Scientist: This site on the Rhizobium head decoration protein is mostly loop, with acidic and basic side chains interspersed among small polar and hydrophobic ones. How does an antibody Fv hold a surface so well suited to water?

The target: MAEIIEKNHDEEFLFSEANGTLSRGTRTLEQSTRVYRGGDVVILISGTYVLATKALVDANAAADVSIVVRKIDATTKDKPAALIIRDAEVKAGYLTFGDATVLSDLTAALAKKDIIVLPDAA

The starting Fv: VH: EVQLVESGGGVVQPGGSLRLSCAASGFTFSDYMMHWVRQAPGKGLEWVSVIRQDGTTAYYADSVKGRFSISRDDSKNSLYLQMNSLRTEDTALYYCAKANRQPDDDDYYVSLYLDVWGQGTTVTVSS VL: QSVLTQPPSASGTPGQRVTISCSGSSSDIVYGPINWYQQLPGTAPKLLIYSNSKRPSGVPDRFSGSKSGTSASLAISGLQSEDEADYYCAAALFRPIYVFGGGTKLTVL

A model of the two together, with the target as the first chain:
């Protein structure tokens, strides 16, 4: 019997954001082998965003880090997506990221954009 | 009758260069990602590189980053691997492989698998 | 250690059932569905199982795959002498970076 793992729903990671669409911007997600979902923390590499990994973060300390707003299927090609790019408060436990990175690797980069990571029960 | 035929292997000194080729037939080459996989004598399979259908986006194993360059020419149904700054640990049989994909039942993952392989071309790096 | 860990060897006698395990080495590494490859002596690898459990055309149904949590398994029932080969599990990571397990040499006694 296959294991069933419940995935985060779109925008469940989000406590608050700036008025209107100030916190969101449309950016390009790099083609992937997994569907992007809300709460995926992504890093800008050569013009496209990809799920943040330890290796990418370590190699690109000044790189832009943002958060995917909703499910986007980029498994066949690069896709445009809404990202939280600034001025938001987010739930620590709903953020997801890639190989070997941990939330503490990303918190300072997010804070530079006034994206504040808070405990889930804020 | 999907076929992949590698060529361009040979004996080269450390620090040297080689360019491998893979001729593809029996499928629409431009529709698929293409991979290189190698196998050192008596060892297991090691993934080397992949190039996307767009012909410009490529990924490399850490062991070859900065030294190897994958490319494709869709008009010639051909895949290439330029290998520079070769080391003795690059000695291996190099396979060309065609990728395929299958969406997972949970709709979050795509299975990527190498459904067709060539017979390989041998690279020997020795002084 | 590799992302995917396999036992280096396995053995069985004709007619028996043999299983080969494949385990993810770390909970912080995200990888896709498991595929299995058979490599007969002196030949190129051949796809045996994809998407954890699916068989390509031409692969006998005595080969089966499964995955539970971070552990995957290849089972070979009704073992035959021609099944003596190396077996590799493999998967893609988030980017289409591919990884192979270390391989399992199956000996048929």
């Amino acid at each position: 019997m296959a294991e069933i793992i419940e995935k985060n729903h779109d925008e469940e990671f989000l406590f608050s954001e700036a008025n209107g669409t100030l916190s969101r911007g449309t950016r390009t997600l790099e083609q992937s082998t997994r569907v992007y979902r809300g709460g995926d923390v992504v890093i800008l590499i050569s013009g496209t965003y990809v799920l943040a990994t330890k290796a990418l973060v370590d190699a690109n300390a000044a790189a832009d880090v943002s958060i995917v707003v909703r499910k986007i299927d980029a498994t066949t090609k690069d896709k445009p997506a809404a990202l939280i790019i600034r001025d938001a408060e987010v739930k620590a436990g709903y953020l997801t990221f890639g190989d070997a990175t941990v939330l503490s690797d990303l918190t300072a980069a997010l804070a530079k954009k006034d994206i504040i990571v808070l405990p889930d029960a804020a | 009758e999907v076929q992949l035929v590698e060529s361009g292997g040979g004996v080269v000194q450390p620090g040297g260069s080689l360019r491998l080729s893979c001729a593809a037939s029996g499928f629409t080459f431009s529709d698929y990602m293409m991979h290189w996989v190698r196998q050192a004598p008596g060892k297991g399979l090691e993934w080397v590189s992949v190039i996307r259908q767009d012909g410009t986006t490529a990924y490399y194993a850490d062991s070859v980053k900065g030294r190897f360059s994958i490319s494709r020419d869709d008009s010639k149904n051909s895949l290439y691997l330029q290998m520079n700054s070769l080391r003795t640990e690059d000695t291996a049989l190099y396979y060309c492989a065609k990728a395929n994909r299958q969406p997972d039942d949970d709709d979050y993952y795509v299975s990527l698998y190498l459904d067709v392989w060539g017979q390989g071309t041998t690279v020997t790096v020795s002084s | 250690q590799s992302v995917l860990t396999q036992p280096p060897s396995a053995s069985g006698t004709p007619g028996q059932r043999v299983t080969i395990s494949c385990s993810g080495s770390s909970s912080d590494i995200v990888y896709g569905p498991i595929n299995w490859y058979q490599q007969l002596p002196g030949t190129a690898p051949k796809l045996l199982i994809y998407s954890n459990s699916k068989r390509p055309s031409g692969v006998p149904d005595r080969f089966s795959g499964s995955k539970s949590g971070t552990s995957a398994s290849l089972a070979i029932s009704g073992l035959q002498s021609e099944d003596e080969a190396d077996y590799y599990c493999a998967a893609a990571l988030f980017r289409p970076i591919y990884v192979f397990g270390g391989g399992t040499k199956l000996t048929v006694l």

Colleague: Every structure and outcome here is computed by a predictive model; none is measured. Numbering is sequential along each chain, with H: and L: marking the binder's heavy and light chains and no prefix marking the target.

Initially, H:V110 and L:F94 pair backbone to backbone with T33, as H:Y108 does with V35. H:R52 forms a salt bridge with D78, and L:R95 with E30. Each trial is compared with the best design so far, the reference.

Scientist: Does H:Y109H gain or lose affinity compared with the start?

Colleague: It gains predicted affinity and becomes the reference. In CDR-H3, histidine lies against R34 just as tyrosine does. Hydrogen bonds appear elsewhere, from the H:D106 backbone to K7, and from L:S26 and the L:S27 backbone to D99. The smaller ring may let the loops settle differently.

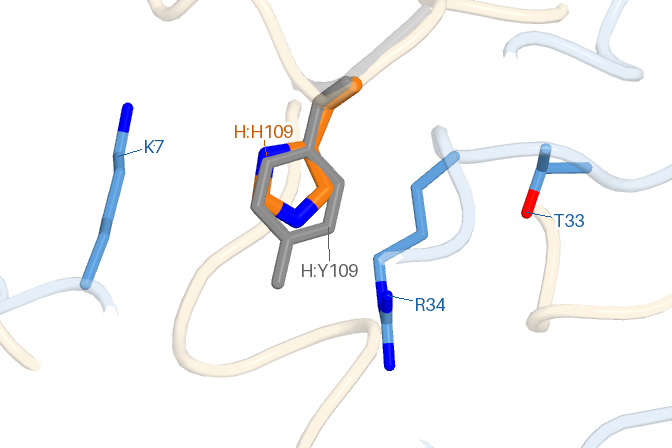
H:Y109H beside K7, T33 and R34, with the old side chain gray, the new one orange and target residues blue. Here and below, any dashes link polar atoms that lie close in one sampled model; the discussion ignores those that don't recur across predictions.

Scientist: Is H:R101Q + H:D106E + H:H109Q + L:F94E a poorer binder than the reference?

Colleague: Yes, it is predicted to be far poorer, with no reliable placement on the target. The original heavy-chain residues contact T75, K7 and R34, while L:F94 in CDR-L3 nestles among S32, R34, Y36, V50 and L51. A carboxylate could be costly in that partly hydrophobic patch, but this trial cannot assign blame.

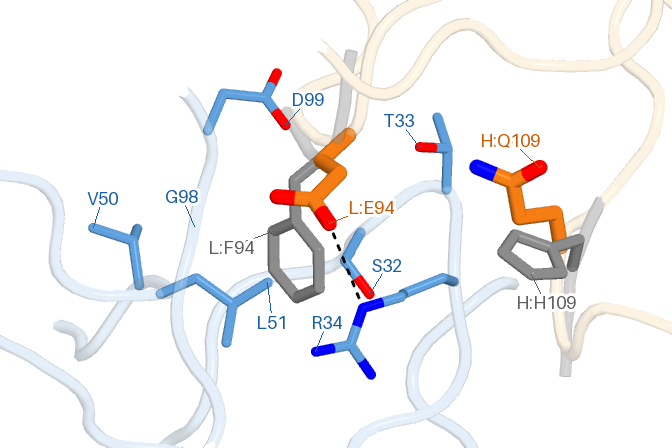
L:F94E and H:H109Q with S32, T33, R34, V50 and L51.

Scientist: Would H:D106S tighten or loosen the grip?

Colleague: Loosen it, the model predicts. This CDR-H3 position loses its backbone hydrogen bond to K7, and L:Y31 leaves I5. Serine has the same backbone atoms, so aspartate may help by shaping the loop or attracting the lysine.

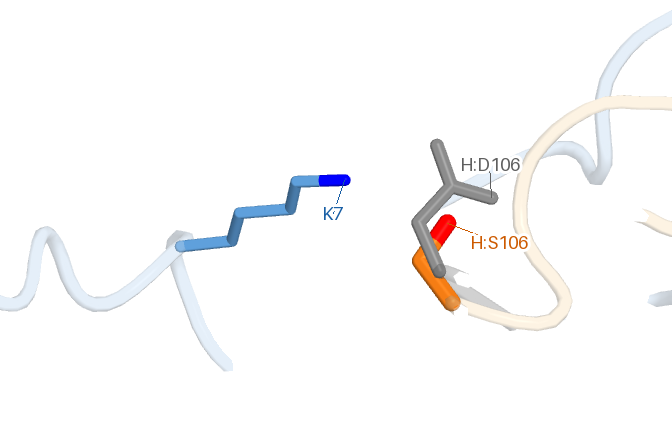
H:D106S with K7.

Scientist: Does L:F94L gain or lose affinity?

Colleague: It loses a great deal of predicted affinity, and its bound position becomes uncertain. Leucine is hydrophobic too, but lacks the broad, flat ring. That ring's fit between R34, Y36, V50 and L51 probably supports the backbone pairing with T33.

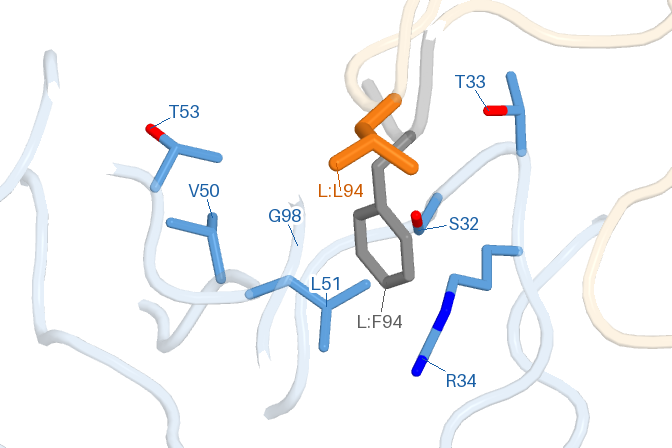
L:F94L with S32, T33, R34, V50 and L51.

Scientist: Does L:P96F make a poorer binder?

Colleague: Yes, a much poorer one in the prediction. This CDR-L3 proline only grazes Q31 and T33, whereas phenylalanine presses against Q31, S32 and T33. Meanwhile, H:D106 loses its hydrogen bond to K7, and L:S26 and L:S27 lose theirs to D99. Removing proline may alter the loop, but the contacts do not clearly explain so large a drop.

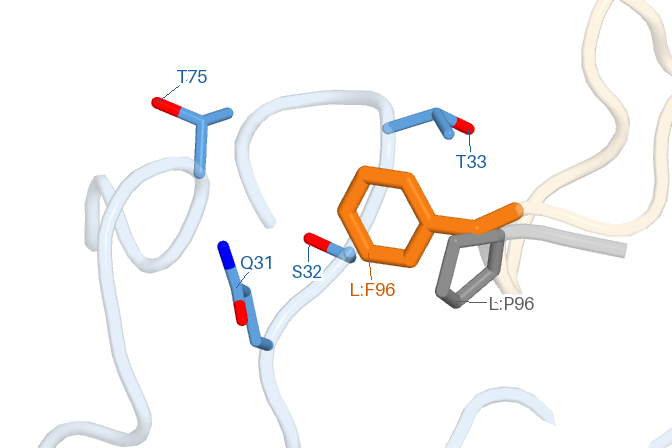
L:P96F with Q31, S32, T33 and T75.

Scientist: Would H:R101N + H:Y108E + L:Y31M + L:P96L tighten or loosen the grip?

Colleague: The modelled grip loosens sharply, and no credible complex emerges. The mutations shorten the arginine that hydrogen-bonds to T75, remove the H:Y108 ring from K7, V35 and R37, take the L:Y31 ring off I5 and replace the CDR-L3 proline. Their effects cannot be separated.

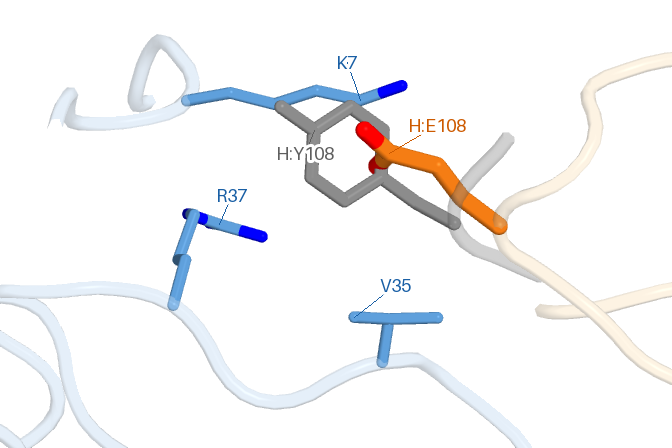
H:Y108E with K7, V35 and R37.

Scientist: Does affinity rise or fall with H:D107N + H:V110W + L:Y31K + L:P96I?

Colleague: Predicted affinity falls steeply, leaving no dependable structure. H:D107 and L:P96 only brush the target in the reference, and L:Y31 rests on I5. H:V110 pairs with the T33 backbone and sits against T75, so tryptophan may crowd that spot, though any of the mutations could contribute.

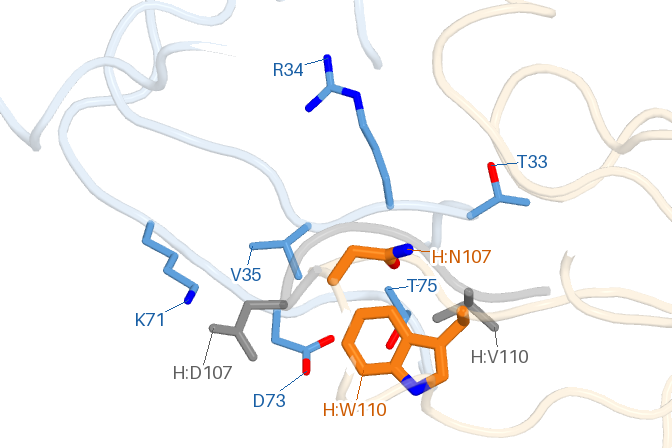
H:V110W and H:D107N, overlaid on the reference pose, with T33, V35, K71 and T75.

Scientist: Is H:R52W + H:Y59R + H:Y108W + L:A92H a poorer binder?

Colleague: Yes, far poorer by computation, and its docking is unresolved. CDR-H2 gives up the arginine that engages Q31 and D78 and the tyrosine that hydrogen-bonds to E30. Larger side chains also arrive at H:Y108, beside V35, and L:A92, against T33. Lost polar partners and crowding are both plausible causes.

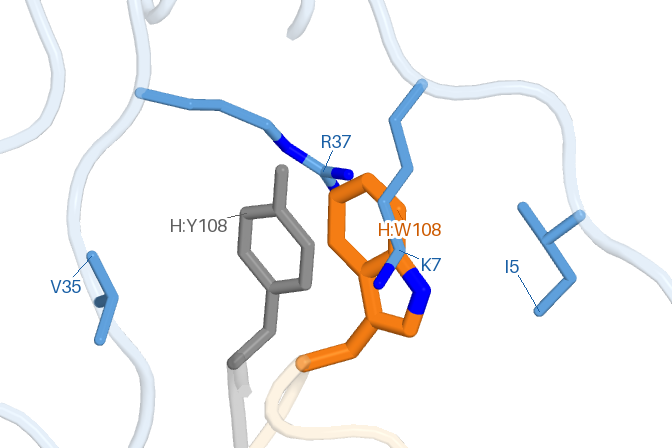
H:Y108W, overlaid on the reference pose, with I5, K7, V35 and R37.

Scientist: Would H:L112G tighten or loosen the hold?

Colleague: Loosen it greatly, according to the model, which cannot place the variant with confidence. The leucine only skims T33, so direct contact explains little. It may brace CDR-H3, where glycine would leave a gap and add flexibility.

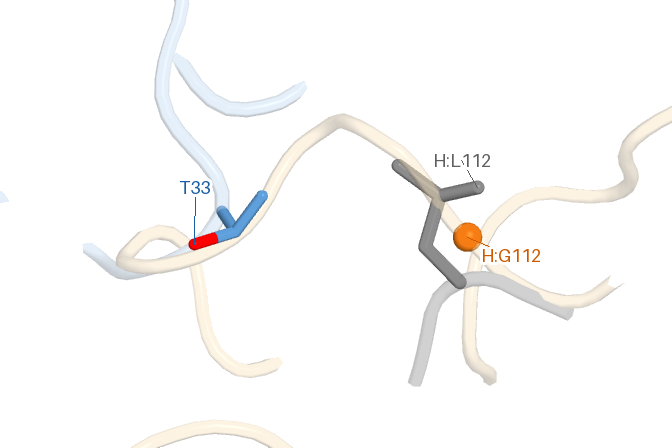
H:L112G, overlaid on the reference pose, with T33.

Scientist: Does H:T57R gain or lose affinity?

Colleague: Neither; predicted affinity is about the same, and the reference stays. This CDR-H2 threonine has no lasting target contact, while arginine lies along E30, forms a salt bridge with it and hydrogen-bonds to T48. H:Y59 also settles against E30. Those gains may be offset by the loss of the hydrogen bonds from H:D106 to K7 and from L:S26 and L:S27 to D99.

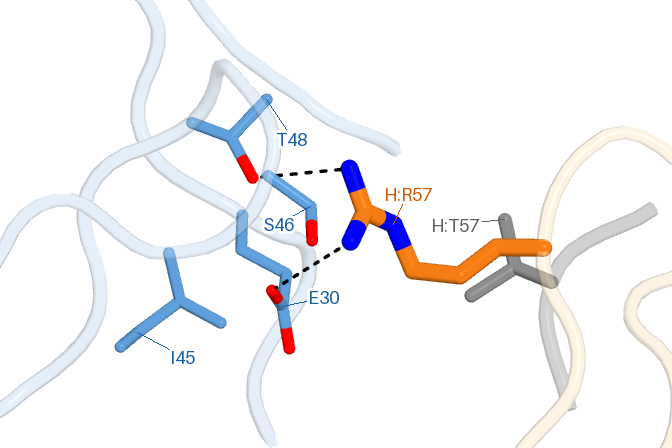
H:T57R with E30, I45, S46 and T48.

Scientist: Is H:R101I + H:D106M + H:Y108F + L:Y31I a poorer binder?

Colleague: Yes, it is expected to bind far more weakly, and no trustworthy arrangement appears. Each mutation removes a charge or hydroxyl, at positions contacting T75, K7, R37 and I5 among others. A greasier surface probably suits this largely polar region badly, although no single mutation is isolated.

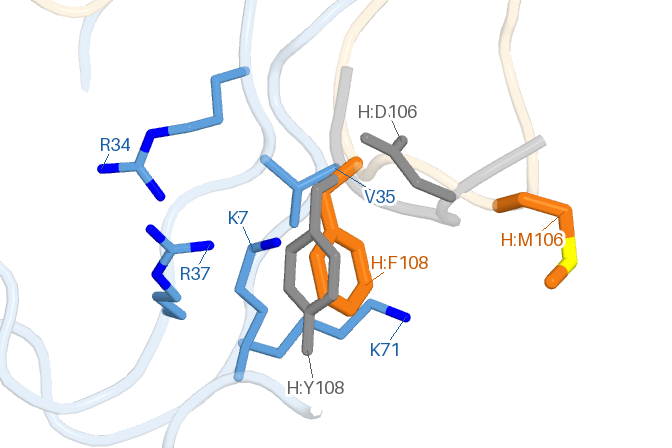
H:Y108F and H:D106M with K7, V35, R37 and K71.

Scientist: Would H:R52K tighten or loosen the grip?

Colleague: Loosen it, by prediction. Lysine keeps the hydrogen bond and packing with Q31 but loses the salt bridge to D78. Since the charge is unchanged, arginine's longer reach and forked tip seem to be what lets it serve both partners.

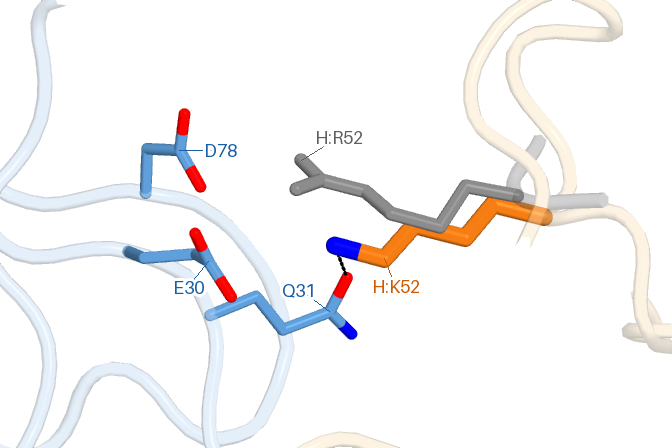
H:R52K with E30, Q31 and D78.

Scientist: Does H:D107L + L:L93F + L:F94W + L:R95L gain or lose affinity?

Colleague: It loses heavily in the prediction, with no convincing bound structure. Besides changing the peripheral H:D107, this rewrites the CDR-L3 stretch whose backbone binds T33. Larger rings may not fit there, and leucine cannot reproduce the salt bridge from L:R95 to E30. Which matters most is unknown.

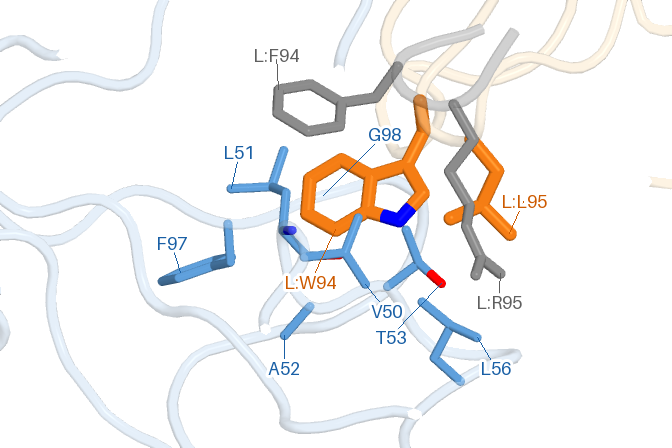
L:F94W and L:R95L, overlaid on the reference pose, with V50, L51, T53 and G98.

Scientist: Is H:T57R + H:P103R + H:Y108D + L:P96F a poorer binder?

Colleague: No, it is a better predicted binder and becomes the reference. H:R57 and H:R103 replace residues with no stable target contact. The former makes salt bridges with E30 and D78 and a hydrogen bond to T48, while the latter pairs with D73. H:D108 keeps the backbone pairing and packing with V35, trading the ring's contacts with K7 and R37 for salt bridges to R37 and K71. L:F96 covers Q31, S32 and T33, and H:V110 gains packing against T33, though H:D106 and L:S26 lose their hydrogen bonds to K7 and D99.

Matching local charges plausibly drives the gain, but the credit belongs to the set. Alone, H:T57R is neutral and L:P96F is strongly unfavorable.

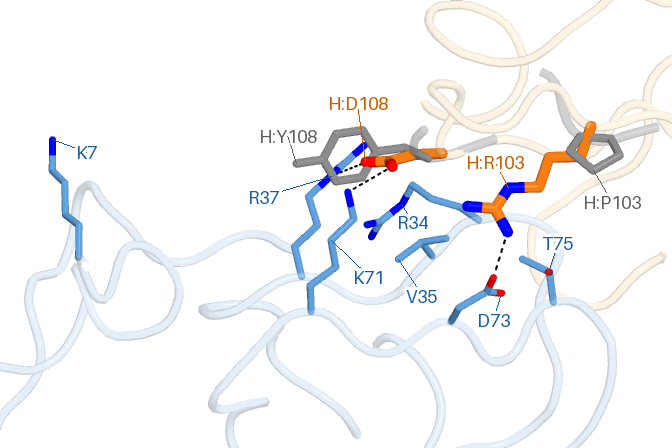
H:Y108D and H:P103R with V35, R37, K71 and D73.

Scientist: Would H:Y59S + H:R103V + L:F94M + L:F96K tighten or loosen that reference's grip?

Colleague: Loosen it severely in the model, which finds no assured way to seat it. The side chains that hydrogen-bond to E30 and pair with D73 are replaced, as are the CDR-L3 rings around S32. Losing polar partners and aromatic packing together is probably too much.

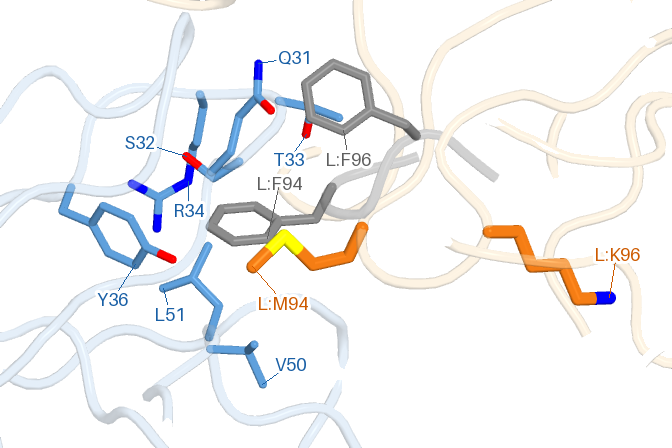
L:F94M and L:F96K with Q31, S32, T33, R34, Y36 and V50.

Scientist: Does H:V110L + L:D28Y + L:F94L + L:F96Y gain or lose affinity?

Colleague: It loses predicted affinity. H:L110 keeps valine's contacts, and L:Y96 keeps the ring packing while adding a hydrogen bond to the T75 backbone. L:Y28 removes a negative charge near D99 but finds no steady partner. L:L94 still pairs with T33 and touches R34, L51 and G98, yet no longer reaches Y36 or V50. The links from H:R101 to T75 and H:D108 to K71 also disappear. L:F94L is a suspect, given its result alone, although here the complex remains defined.

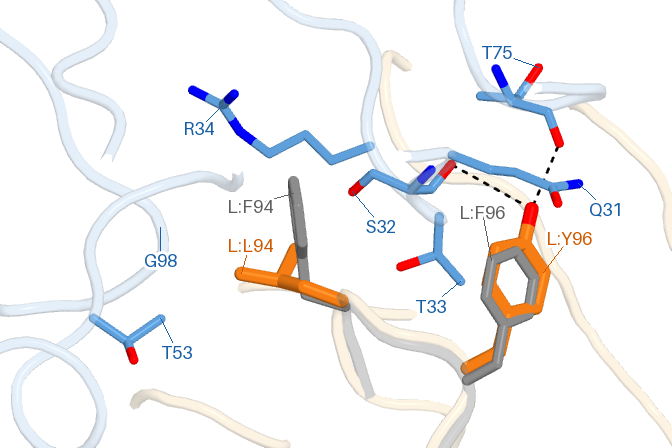
L:F94L and L:F96Y with Q31, S32, T33, R34, T75 and G98.

Scientist: Is H:T56N a poorer binder?

Colleague: No, it is predicted to be about equivalent, so the reference stands. Neither side chain at this CDR-H2 position holds the target. Its neighbor H:R57 exchanges the D78 salt bridge for a hydrogen bond to the S46 backbone, and L:S26 regains its hydrogen bond to D99, changes that may cancel out.

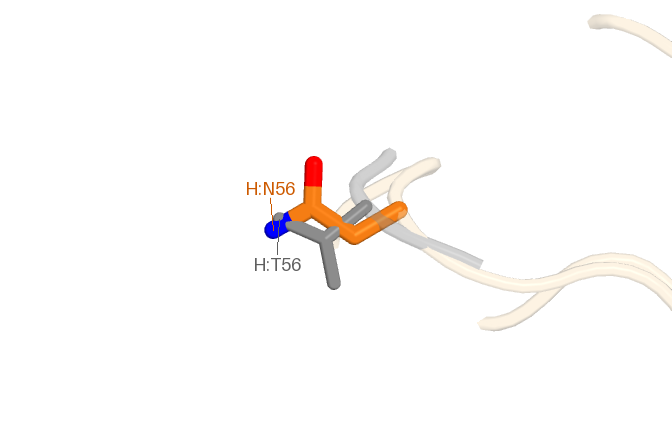
H:T56N, with no target residue near enough to be drawn.

Scientist: Which design is best overall?

Colleague: The one carrying H:T57R + H:P103R + H:Y108D + H:Y109H + L:P96F. It is predicted to bind far better than the start, with moderate confidence in its interface.

Its sequence: VH: EVQLVESGGGVVQPGGSLRLSCAASGFTFSDYMMHWVRQAPGKGLEWVSVIRQDGTRAYYADSVKGRFSISRDDSKNSLYLQMNSLRTEDTALYYCAKANRQRDDDDDHVSLYLDVWGQGTTVTVSS VL: QSVLTQPPSASGTPGQRVTISCSGSSSDIVYGPINWYQQLPGTAPKLLIYSNSKRPSGVPDRFSGSKSGTSASLAISGLQSEDEADYYCAAALFRFIYVFGGGTKLTVL

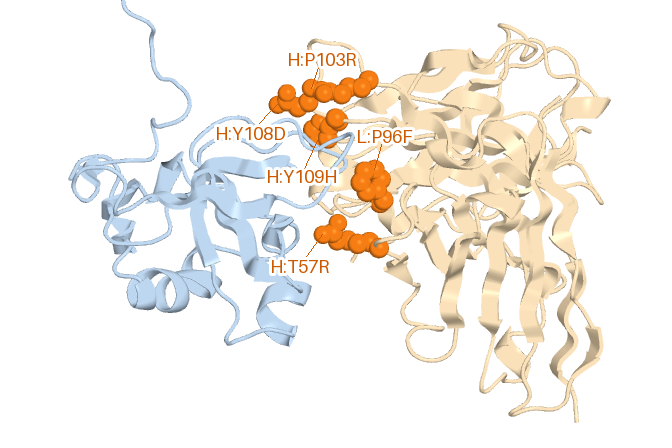
The final complex, with the target pale blue, the binder pale orange and side chains that differ from the start as orange spheres.

Scientist: So what does this target want from a binder?

Colleague: The predictions favor backbone pairing with T33 and V35 through L:F94, H:V110 and H:D108, surrounded by matched charges. That means arginines at H:52, H:57, H:103 and L:95 facing the acidic E30, D73 and D78, and aspartate at H:108 facing R37 and K71. H:Y59 and H:R101 add hydrogen bonds to E30 and T75.

Single mutations give the clearest preferences: phenylalanine over leucine at L:94, arginine over lysine at H:52, histidine over tyrosine at H:109 and aspartate over serine at H:106. The new charges and L:F96 are supported only as a group.

The predictions argue against replacing the L:F94 ring, reducing H:L112 to glycine, introducing L:P96F alone or stripping several polar groups at once. Extra contacts do not guarantee a better design, so each mutation has to be judged alongside the others present.